# Fitting a minibinder to an SCP2 domain

The surface we're looking at is rich in methionine, with a tryptophan alongside and threonines and basic residues around it. It belongs to our target, an SCP2 sterol-binding domain-containing protein from Larsenimonas. A 94-residue minibinder covers this patch with its second and third helices.

Here is the target: MHSLIESIRERLENHFNPRAARGIRNVFVFDLTDEKTYTLLIDDGTMQFDQYRHPEPDITFITDSATLERIFNGEVSGTTAMMMGDIKAEGDWMVATRLKRLFKTIK

And here is the starting binder: SIKDKLISVLDKIQKIFGPEFDSEEFDEVEKEFKEKLFGIPLSKKQLKSMSNFFSQFFKQYSNEIAKKDPDAAEKFARLARLFERLLRRLIEEQ

Here is the predicted structure of the unmutated complex.
């Protein structure tokens, strides 16, 4: 049985586009209301998704793990989730749009 | 209607973006907004969430427009304020 977070990690790893990440360094923090804090580090063609709070995020998302999974599955767009209040973002919203190019399943 | 006016104002705002920013993201925002606004009844809480979203969305883009074209940024700010006022009126009608 996979935890919801392990399912999210596997999806990110399977759908990551390293070519789109060349020359890019971005830090995405996910504050999950029903889980711990996770950081997605994108660094020059690589990705790392681990349990810790990076001290200098480009953007921090506040949501629950189920909503995050639906976004990463492509079941709901990040835009719709933000518009409806299911996920909040603090930081550089322009950086958030990059996730769609970095991961094939994000709408 | 207020809903029709909201869409009209959003269309005008997008025209300020189009030449300056490949506005694929703005097109998505407009599409999703139209679908929710005209699709199912929205609660007052959902409308307030939309209002907060657009306030932050316009603020982020206002800074970028001002760097490129201050006159366009002034037009954008006026339209954004109108959009936010209309959305507030829609919330009050609930």
């Amino acid at each position: 049985m996979h935890s919801l977070i392990e399912s999210i990690r596997e999806r990110l790893e399977n759908h990551f586009n390293p070519r789109a990440a060349r020359g890019i360094r971005n830090v995405f923090v996910f504050d999950l209301t029903d889980e711990k804090t996770y950081t997605l580090l994108i660094d020059d063609g690589t990705m790392q998704f681990d349990q810790y709070r990076h001290p200098e995020p480009d953007i921090t998302f506040i949501t629950d793990s189920a909503t995050l999974e639906r976004i990463f599955n492509g079941e709901v767009s990040g835009t719709t989730a933000m518009m409806m209040g299911d996920i909040k973002a603090e930081g550089d919203w322009m950086v958030a749009t990059r996730l769609k190019r970095l991961f094939k399943t994000i709408k | 209607s207020i809903k029709d006016k909201l869409i009209s104002v959003l269309d005008k705002i997008q025209k300020i973006f189009g030449p300056e920013f490949d506005s694929e993201e703005f097109d998505e925002v407009e599409k999703e907004f139209k679908e929710k606004l005209f699709g199912i009844p929205l609660s007052k809480k959902q409308l307030k969430s939309m209002s907060n979203f657009f306030s932050q969305f316009f603020k982020q883009y206002s800074n970028e427009i001002a760097k490129k074209d201050p006159d366009a940024a002034e037009k954008f700010a006026r339209l954004a304020r109108l959009f936010e006022r209309l959305l507030r009126r829609l919330i009050e009608e609930q």

Every structure and binding outcome here is computed rather than measured. Each design adds mutations to the best binder so far, which I'll call the template. Mutations are always in the binder, and every residue I mention from S77 upward is the target's.

## Around the target's M83, M84 and W93

We begin with F33→W/F57→I, and here's the takeaway: predicted binding deteriorates sharply. In helix 2, F33 rests against the target's M83, whereas the larger tryptophan only grazes it. Position 57, in helix 3, hardly reaches the target's W93 with either side chain. Tryptophan may fit poorly beside M83, though we can't separate the mutations. We keep the starting binder.

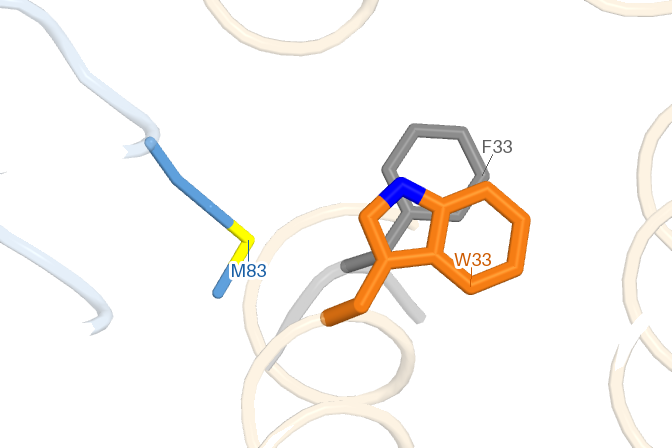
F33→W is shown beside the target's M83, with the old side chain gray, the new one orange and the target blue. Each close-up shows one of several predicted models, with close polar atoms joined by dashes; the text counts only contacts that most of the models share.

The binder with S49→K/Q56→E should bind more avidly than the template. In helix 3, lysine keeps serine's contact with the target's M84 and extends to G85, plausibly because its long chain covers more surface. Glutamate lies against W93, as glutamine does, and the binder's Q60 gains a hydrogen bond to the W93 backbone. Either mutation could be responsible, and both go into the new template.

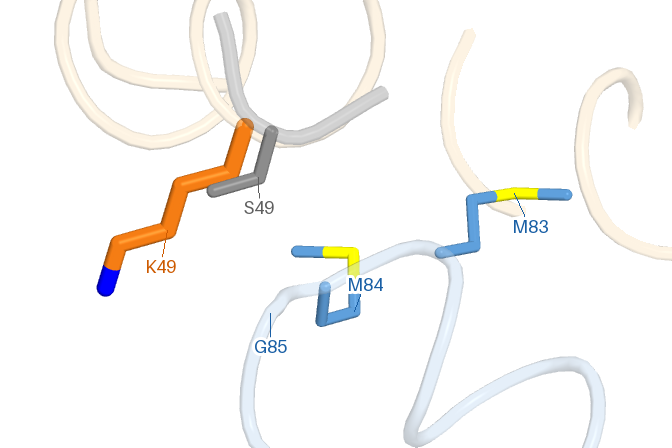
S49→K appears with the target's M83, M84 and G85.

Computed for F21→Y/E64→Q: essentially unaltered binding. Loop position 21 makes no lasting contact with either ring. Glutamine at 64 settles against the target's M94, which E64 doesn't steadily reach in this template, but the contact brings no evident benefit. The template stays.

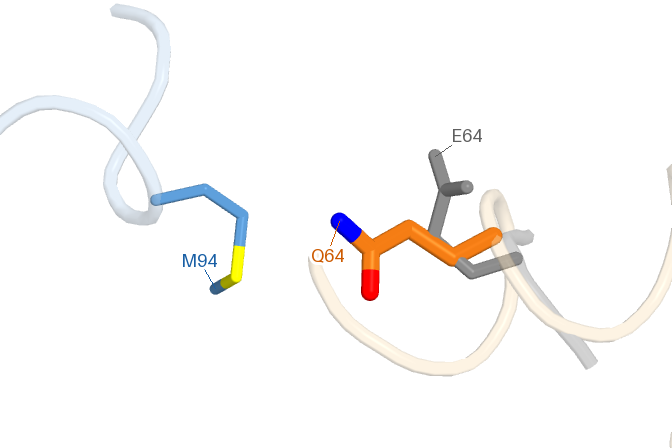
E64→Q is drawn next to the target's M94.

Judged against the template, the F53→W/Q60→L variant's predicted hold is far looser. F53, in helix 3, spans the target's M82, M83 and W93; tryptophan keeps the methionines but loses W93. Q60 leans on W93 and hydrogen-bonds to the backbone of G91 and W93, while leucine, whose side chain cannot form such bonds, loses steady contact. Both mutations give up W93, so either may contribute, and we keep neither.

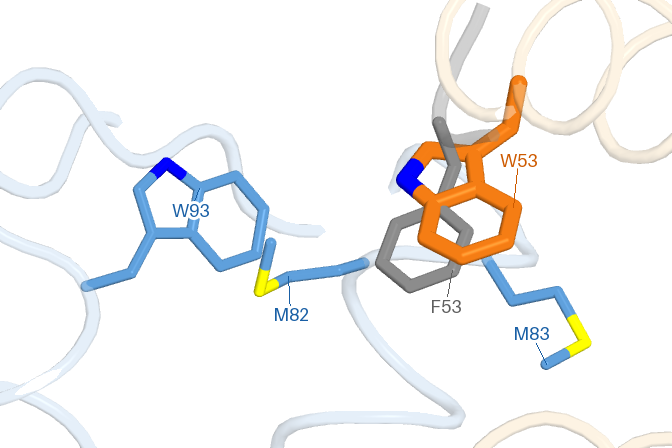
F53→W sits among the target's M82, M83 and W93.

Our calculations indicate that D22→N/Q60→T strongly disfavors complex formation. In the template, loop residue D22 just brushes the target's R101, while Q60 reaches the target's backbone. Threonine may be too short to do the same, but the variant can't be placed reliably on the target, so we have no new contacts to check. We set it aside.

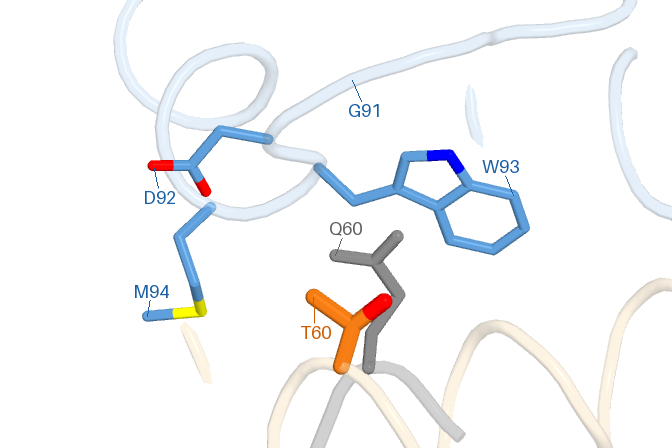
Q60→T is shown with the target's G91, D92, W93 and M94.

## Helix 2 and its neighbors across the interface

Here's the takeaway for E25→A/E56→T: modelled binding deteriorates. E25, in helix 2, touches the target's T97 and forms a salt bridge with K100. Alanine keeps the T97 contact but has no charge for the bridge, and threonine at 56 still meets W93. Removing acidic side chains from a binder facing a basic residue may explain the loss. The template is unchanged.

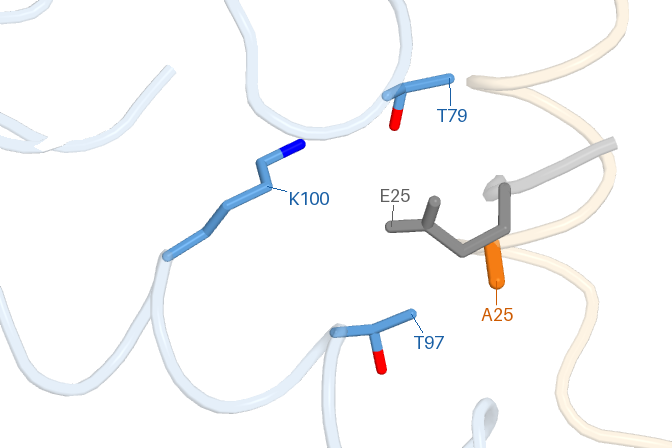
E25→A appears with the target's T79, T97 and K100.

The binder with E25→A/M50→I should bind much less avidly than the template. This time alanine loses both T97 and K100 on the target. Isoleucine at 50, in helix 3, contacts M83 and M84 as methionine does, but the binder shifts, and Q60 loses its bond to the W93 backbone. The rearrangement may matter more than either local change. We drop the pair.

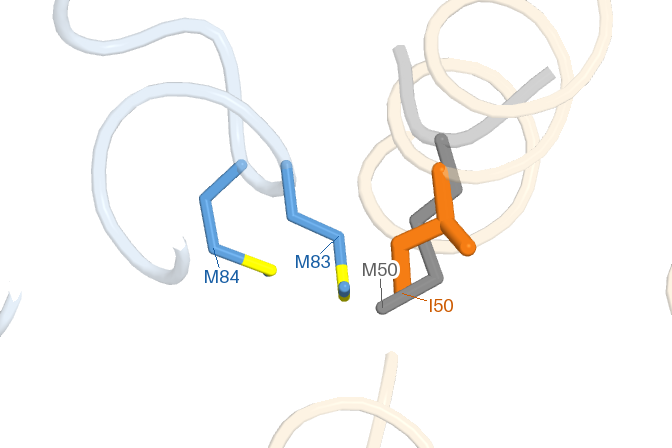
M50→I is drawn beside the target's M83 and M84.

Computed for E25→L/V29→F: weaker binding. Leucine trades the K100 salt bridge for contact with the target's W93 and M94, keeping T97. Where V29 only skims T79 and M83, phenylalanine presses against both and adds M82. Yet Q60 loses its backbone hydrogen bonds, and E28 no longer rests on T79. My inference is that the added bulk disturbs the neighboring fit. The template stands.

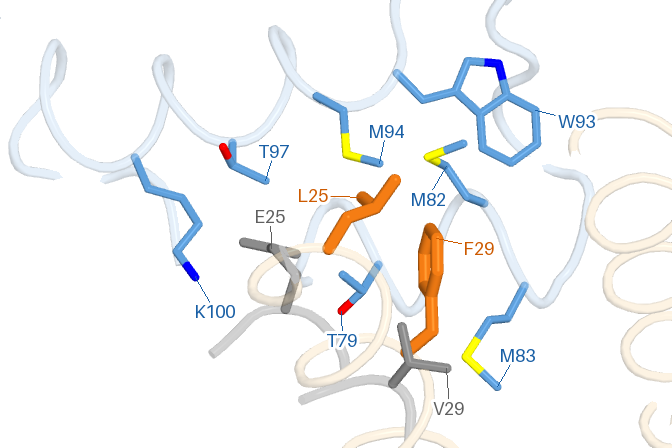
E25→L/V29→F is shown with the target's T79, M82, M83, W93, M94, T97 and K100.

Judged against the template, E32→Y/K36→V has a looser predicted hold. Tyrosine lies across the target's T80, M83 and M84 but gives up glutamate's hydrogen bond to T80. The short valine loses lysine's contact with M84, and the bridge from E25 to K100 also goes. This stretch of helix 2 seems to suit long, flexible polar side chains, and we retain them.

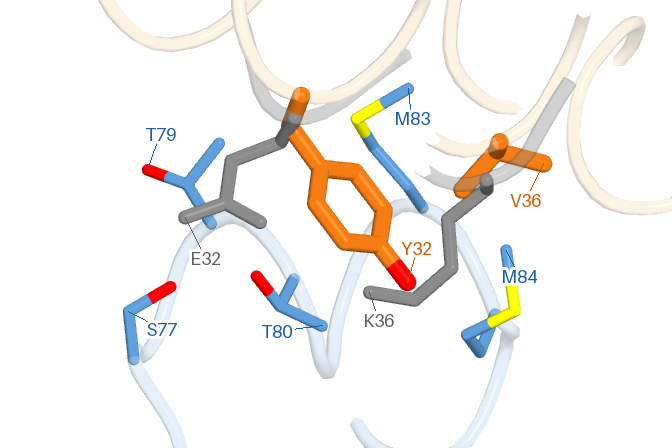
E32→Y/K36→V appears with the target's S77, T79, T80, M83 and M84.

Our calculations indicate that E28→H/Q60→S disfavors complex formation. Histidine stays against the target's T79, but without glutamate's hydrogen bond to it or the salt bridge to K100. Serine at 60 merely grazes M94, apparently too short for the backbone bonds glutamine makes. Both helices lose polar contacts, so we can't assign the cost to one. Neither mutation is kept.

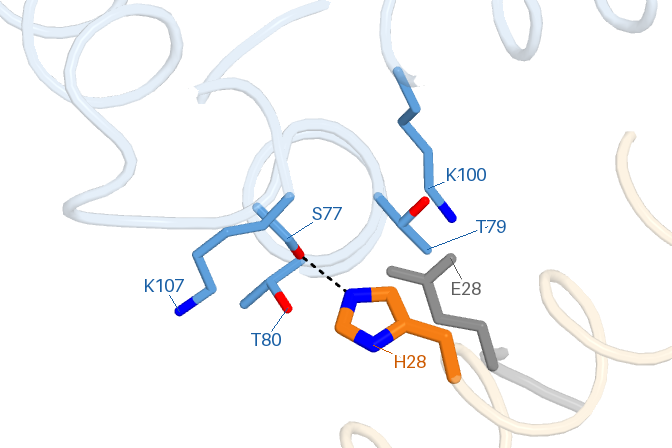
E28→H is drawn with the target's S77, T79, T80, K100 and K107.

## Helix 3, from the target's M82 to M94

For Q60→D/Y61→A, the takeaway is that predicted binding deteriorates severely. Aspartate is shorter than glutamine and lacks its hydrogen-bond donor, while alanine removes the ring that rests on the target's M94. Either could undermine this end of helix 3, but no dependable bound structure emerges to test that idea. We stay with the template.

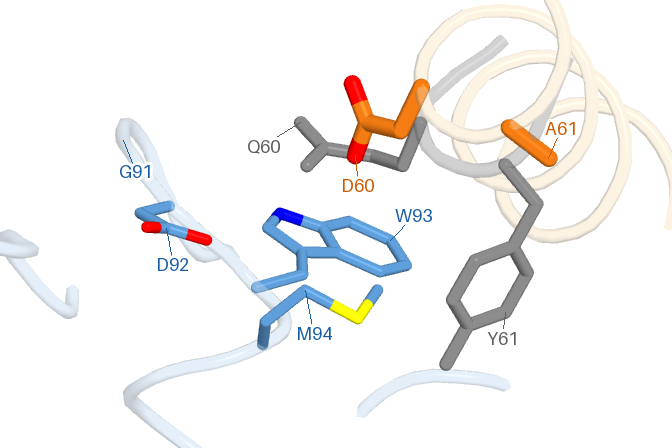
Q60→D/Y61→A is laid onto the template's pose, beside the target's G91, D92, W93 and M94.

The binder with F53→L/F54→Y should bind far less avidly than the template. Leucine replaces the ring spanning the target's M82, M83 and W93, and tyrosine adds a hydroxyl where F54 lightly touches M83. Again the binder's placement is uncertain, and we discard the pair. Together with the earlier tryptophan design, this suggests that position 53 suits phenylalanine's size and shape, although neither design changes it alone.

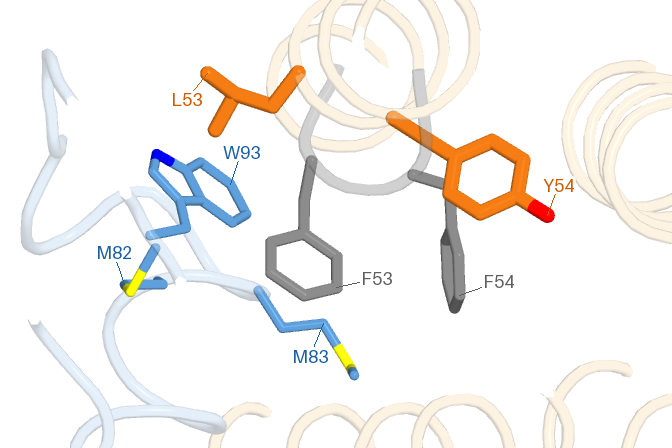
F53→L/F54→Y is overlaid on the template's pose, with the target's M82, M83 and W93.

Computed for M50→T/E56→L: much weaker binding. Methionine's packing against the target's M83 and M84 gives way to hydrogen bonding with the M83 backbone. Leucine at 56 loses steady contact with W93, F33 leaves M83, and Q60 loses its bond to the W93 backbone. The new hydrogen bonds apparently can't make up for all this, and the template remains.

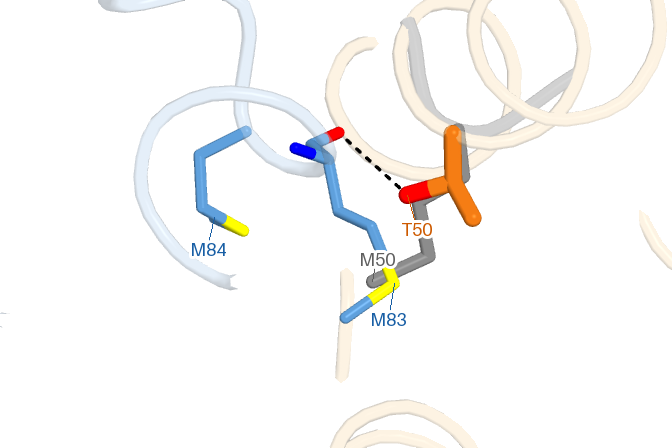
M50→T is shown next to the target's M83 and M84.

Judged against the template, the E25→L/Q60→Y variant's predicted hold is firmer. Tyrosine gives up glutamine's bond to the target's G91, but hydrogen-bonds to D92 and to the backbone of W93 and M94, while lying against those last two residues. It seems to combine the reach and polarity this site suits with a broad ring. Leucine at 25 loses the K100 bridge, keeps T97 and adds W93.

Notice that the same leucine appears in a design predicted to be weaker, alongside V29→F. The partner mutation matters, though we can't isolate leucine's share. Both mutations enter the template.

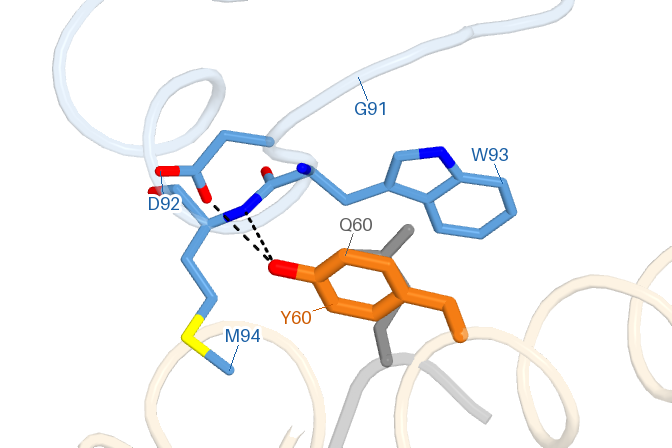
Q60→Y appears with the target's G91, D92, W93 and M94.

## Along the target's S77 to M84

Here's the takeaway for F21→Y/E32→D: computed binding deteriorates sharply. In this template F21 contacts the target's M94, and tyrosine doesn't. Aspartate keeps glutamate's hydrogen bonds to S77 and T80 and adds others, to T79 and the T80 backbone. Meanwhile V29 leaves T79, E56 leaves W93, and K36 loses its bond to T80. Perhaps the shorter acid draws in at its neighbors' expense, but the contacts don't clearly explain so large a drop. We keep neither mutation.

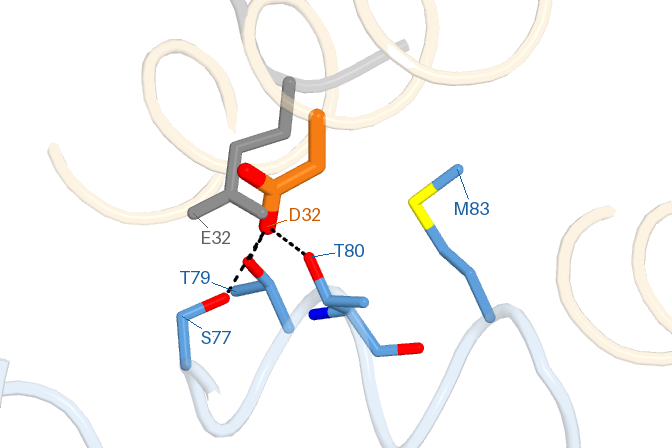
E32→D is drawn with the target's S77, T79, T80 and M83.

The binder with V29→L/E56→D should bind less avidly than the template. Each position keeps its target partner, T79 for 29 and W93 for 56. Elsewhere, K36 loses T80, and E24 trades its T97 contact for a salt bridge to K100. A larger residue at 29 or a shorter one at 56 may alter how the helices sit, though the cause is unclear. The template stays.

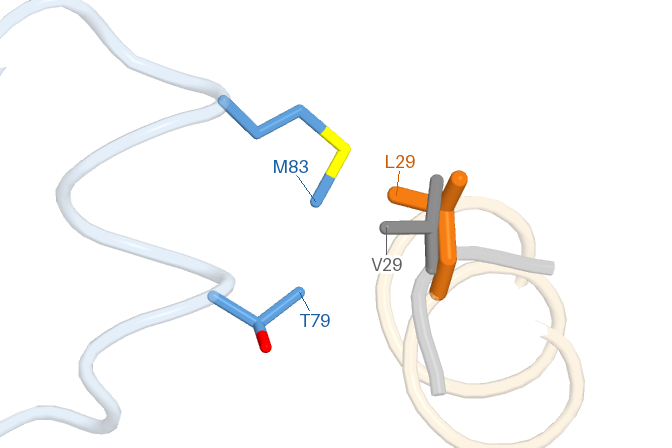
V29→L is shown beside the target's T79 and M83.

Computed for D22→P/M50→I: binding is about unaltered. Proline touches the target's M94, as aspartate does. Isoleucine keeps M84, and its backbone hydrogen-bonds to that of M83. So M50→I, part of a large predicted loss earlier, appears tolerable with a different partner and template. With no clear gain, the pair isn't carried forward.

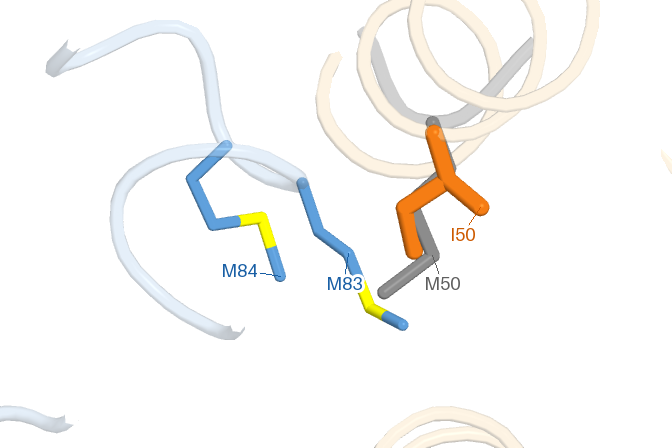
M50→I appears alongside the target's M83 and M84.

Judged against the template, the Q46→I/Y61→M variant's modelled hold is neither firmer nor looser. Isoleucine takes over glutamine's contact with the target's M84, although M50 loses its own. Methionine at 61 gives up tyrosine's contact with M94, while L25 picks that residue up, which may compensate. We leave the template as it is.

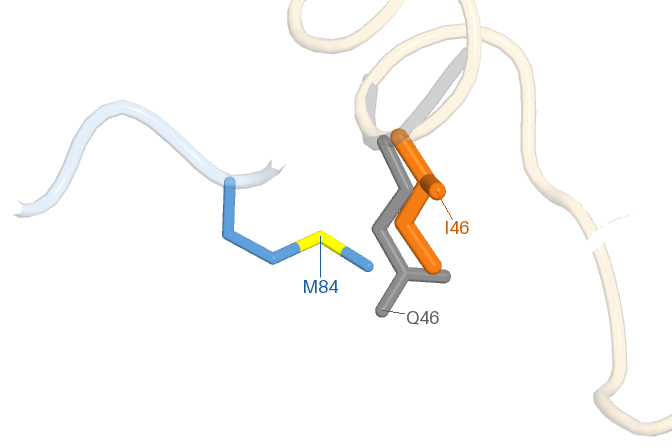
Q46→I is drawn next to the target's M84.

## The whole interface

The best design overall carries E25→L/S49→K/Q56→E/Q60→Y. It is predicted to bind far better than the starting binder, and its interface is modelled with confidence.

Here is its sequence: SIKDKLISVLDKIQKIFGPEFDSELFDEVEKEFKEKLFGIPLSKKQLKKMSNFFSEFFKYYSNEIAKKDPDAAEKFARLARLFERLLRRLIEEQ

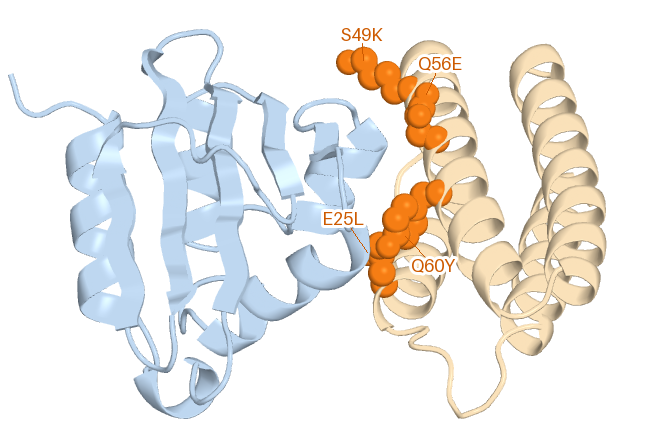
The final complex shows the target in pale blue and the binder in pale orange, with the side chains of E25→L/S49→K/Q56→E/Q60→Y as orange spheres.

So what does this target want? Our mutations all come in pairs, so preferences at single positions are inferences. On the binder's helix 3, the predictions favor phenylalanine at 53, spanning the target's M82, M83 and W93, and tyrosine at 60, packing and hydrogen-bonding along D92 to M94. They also favor lysine at 49 and a hydrophobic residue at 50 against M84, with glutamate at 56 beside W93.

On helix 2, they favor leucine at 25 when paired with Y60, a compact valine at 29 and phenylalanine at 33. Glutamates at 28 and 32 and lysine at 36 supply polar contacts to the target's S77, T79, T80 and K100. Binder positions 22, 46, 61 and 64 appear to tolerate some change.

The predictions argue against short or purely nonpolar side chains at 60, resizing the residue at 53, extra bulk at 29 or 33, a small polar residue at 50, and replacing the glutamates at 28 and 32. They favor new contacts that leave the rest of the interface well seated.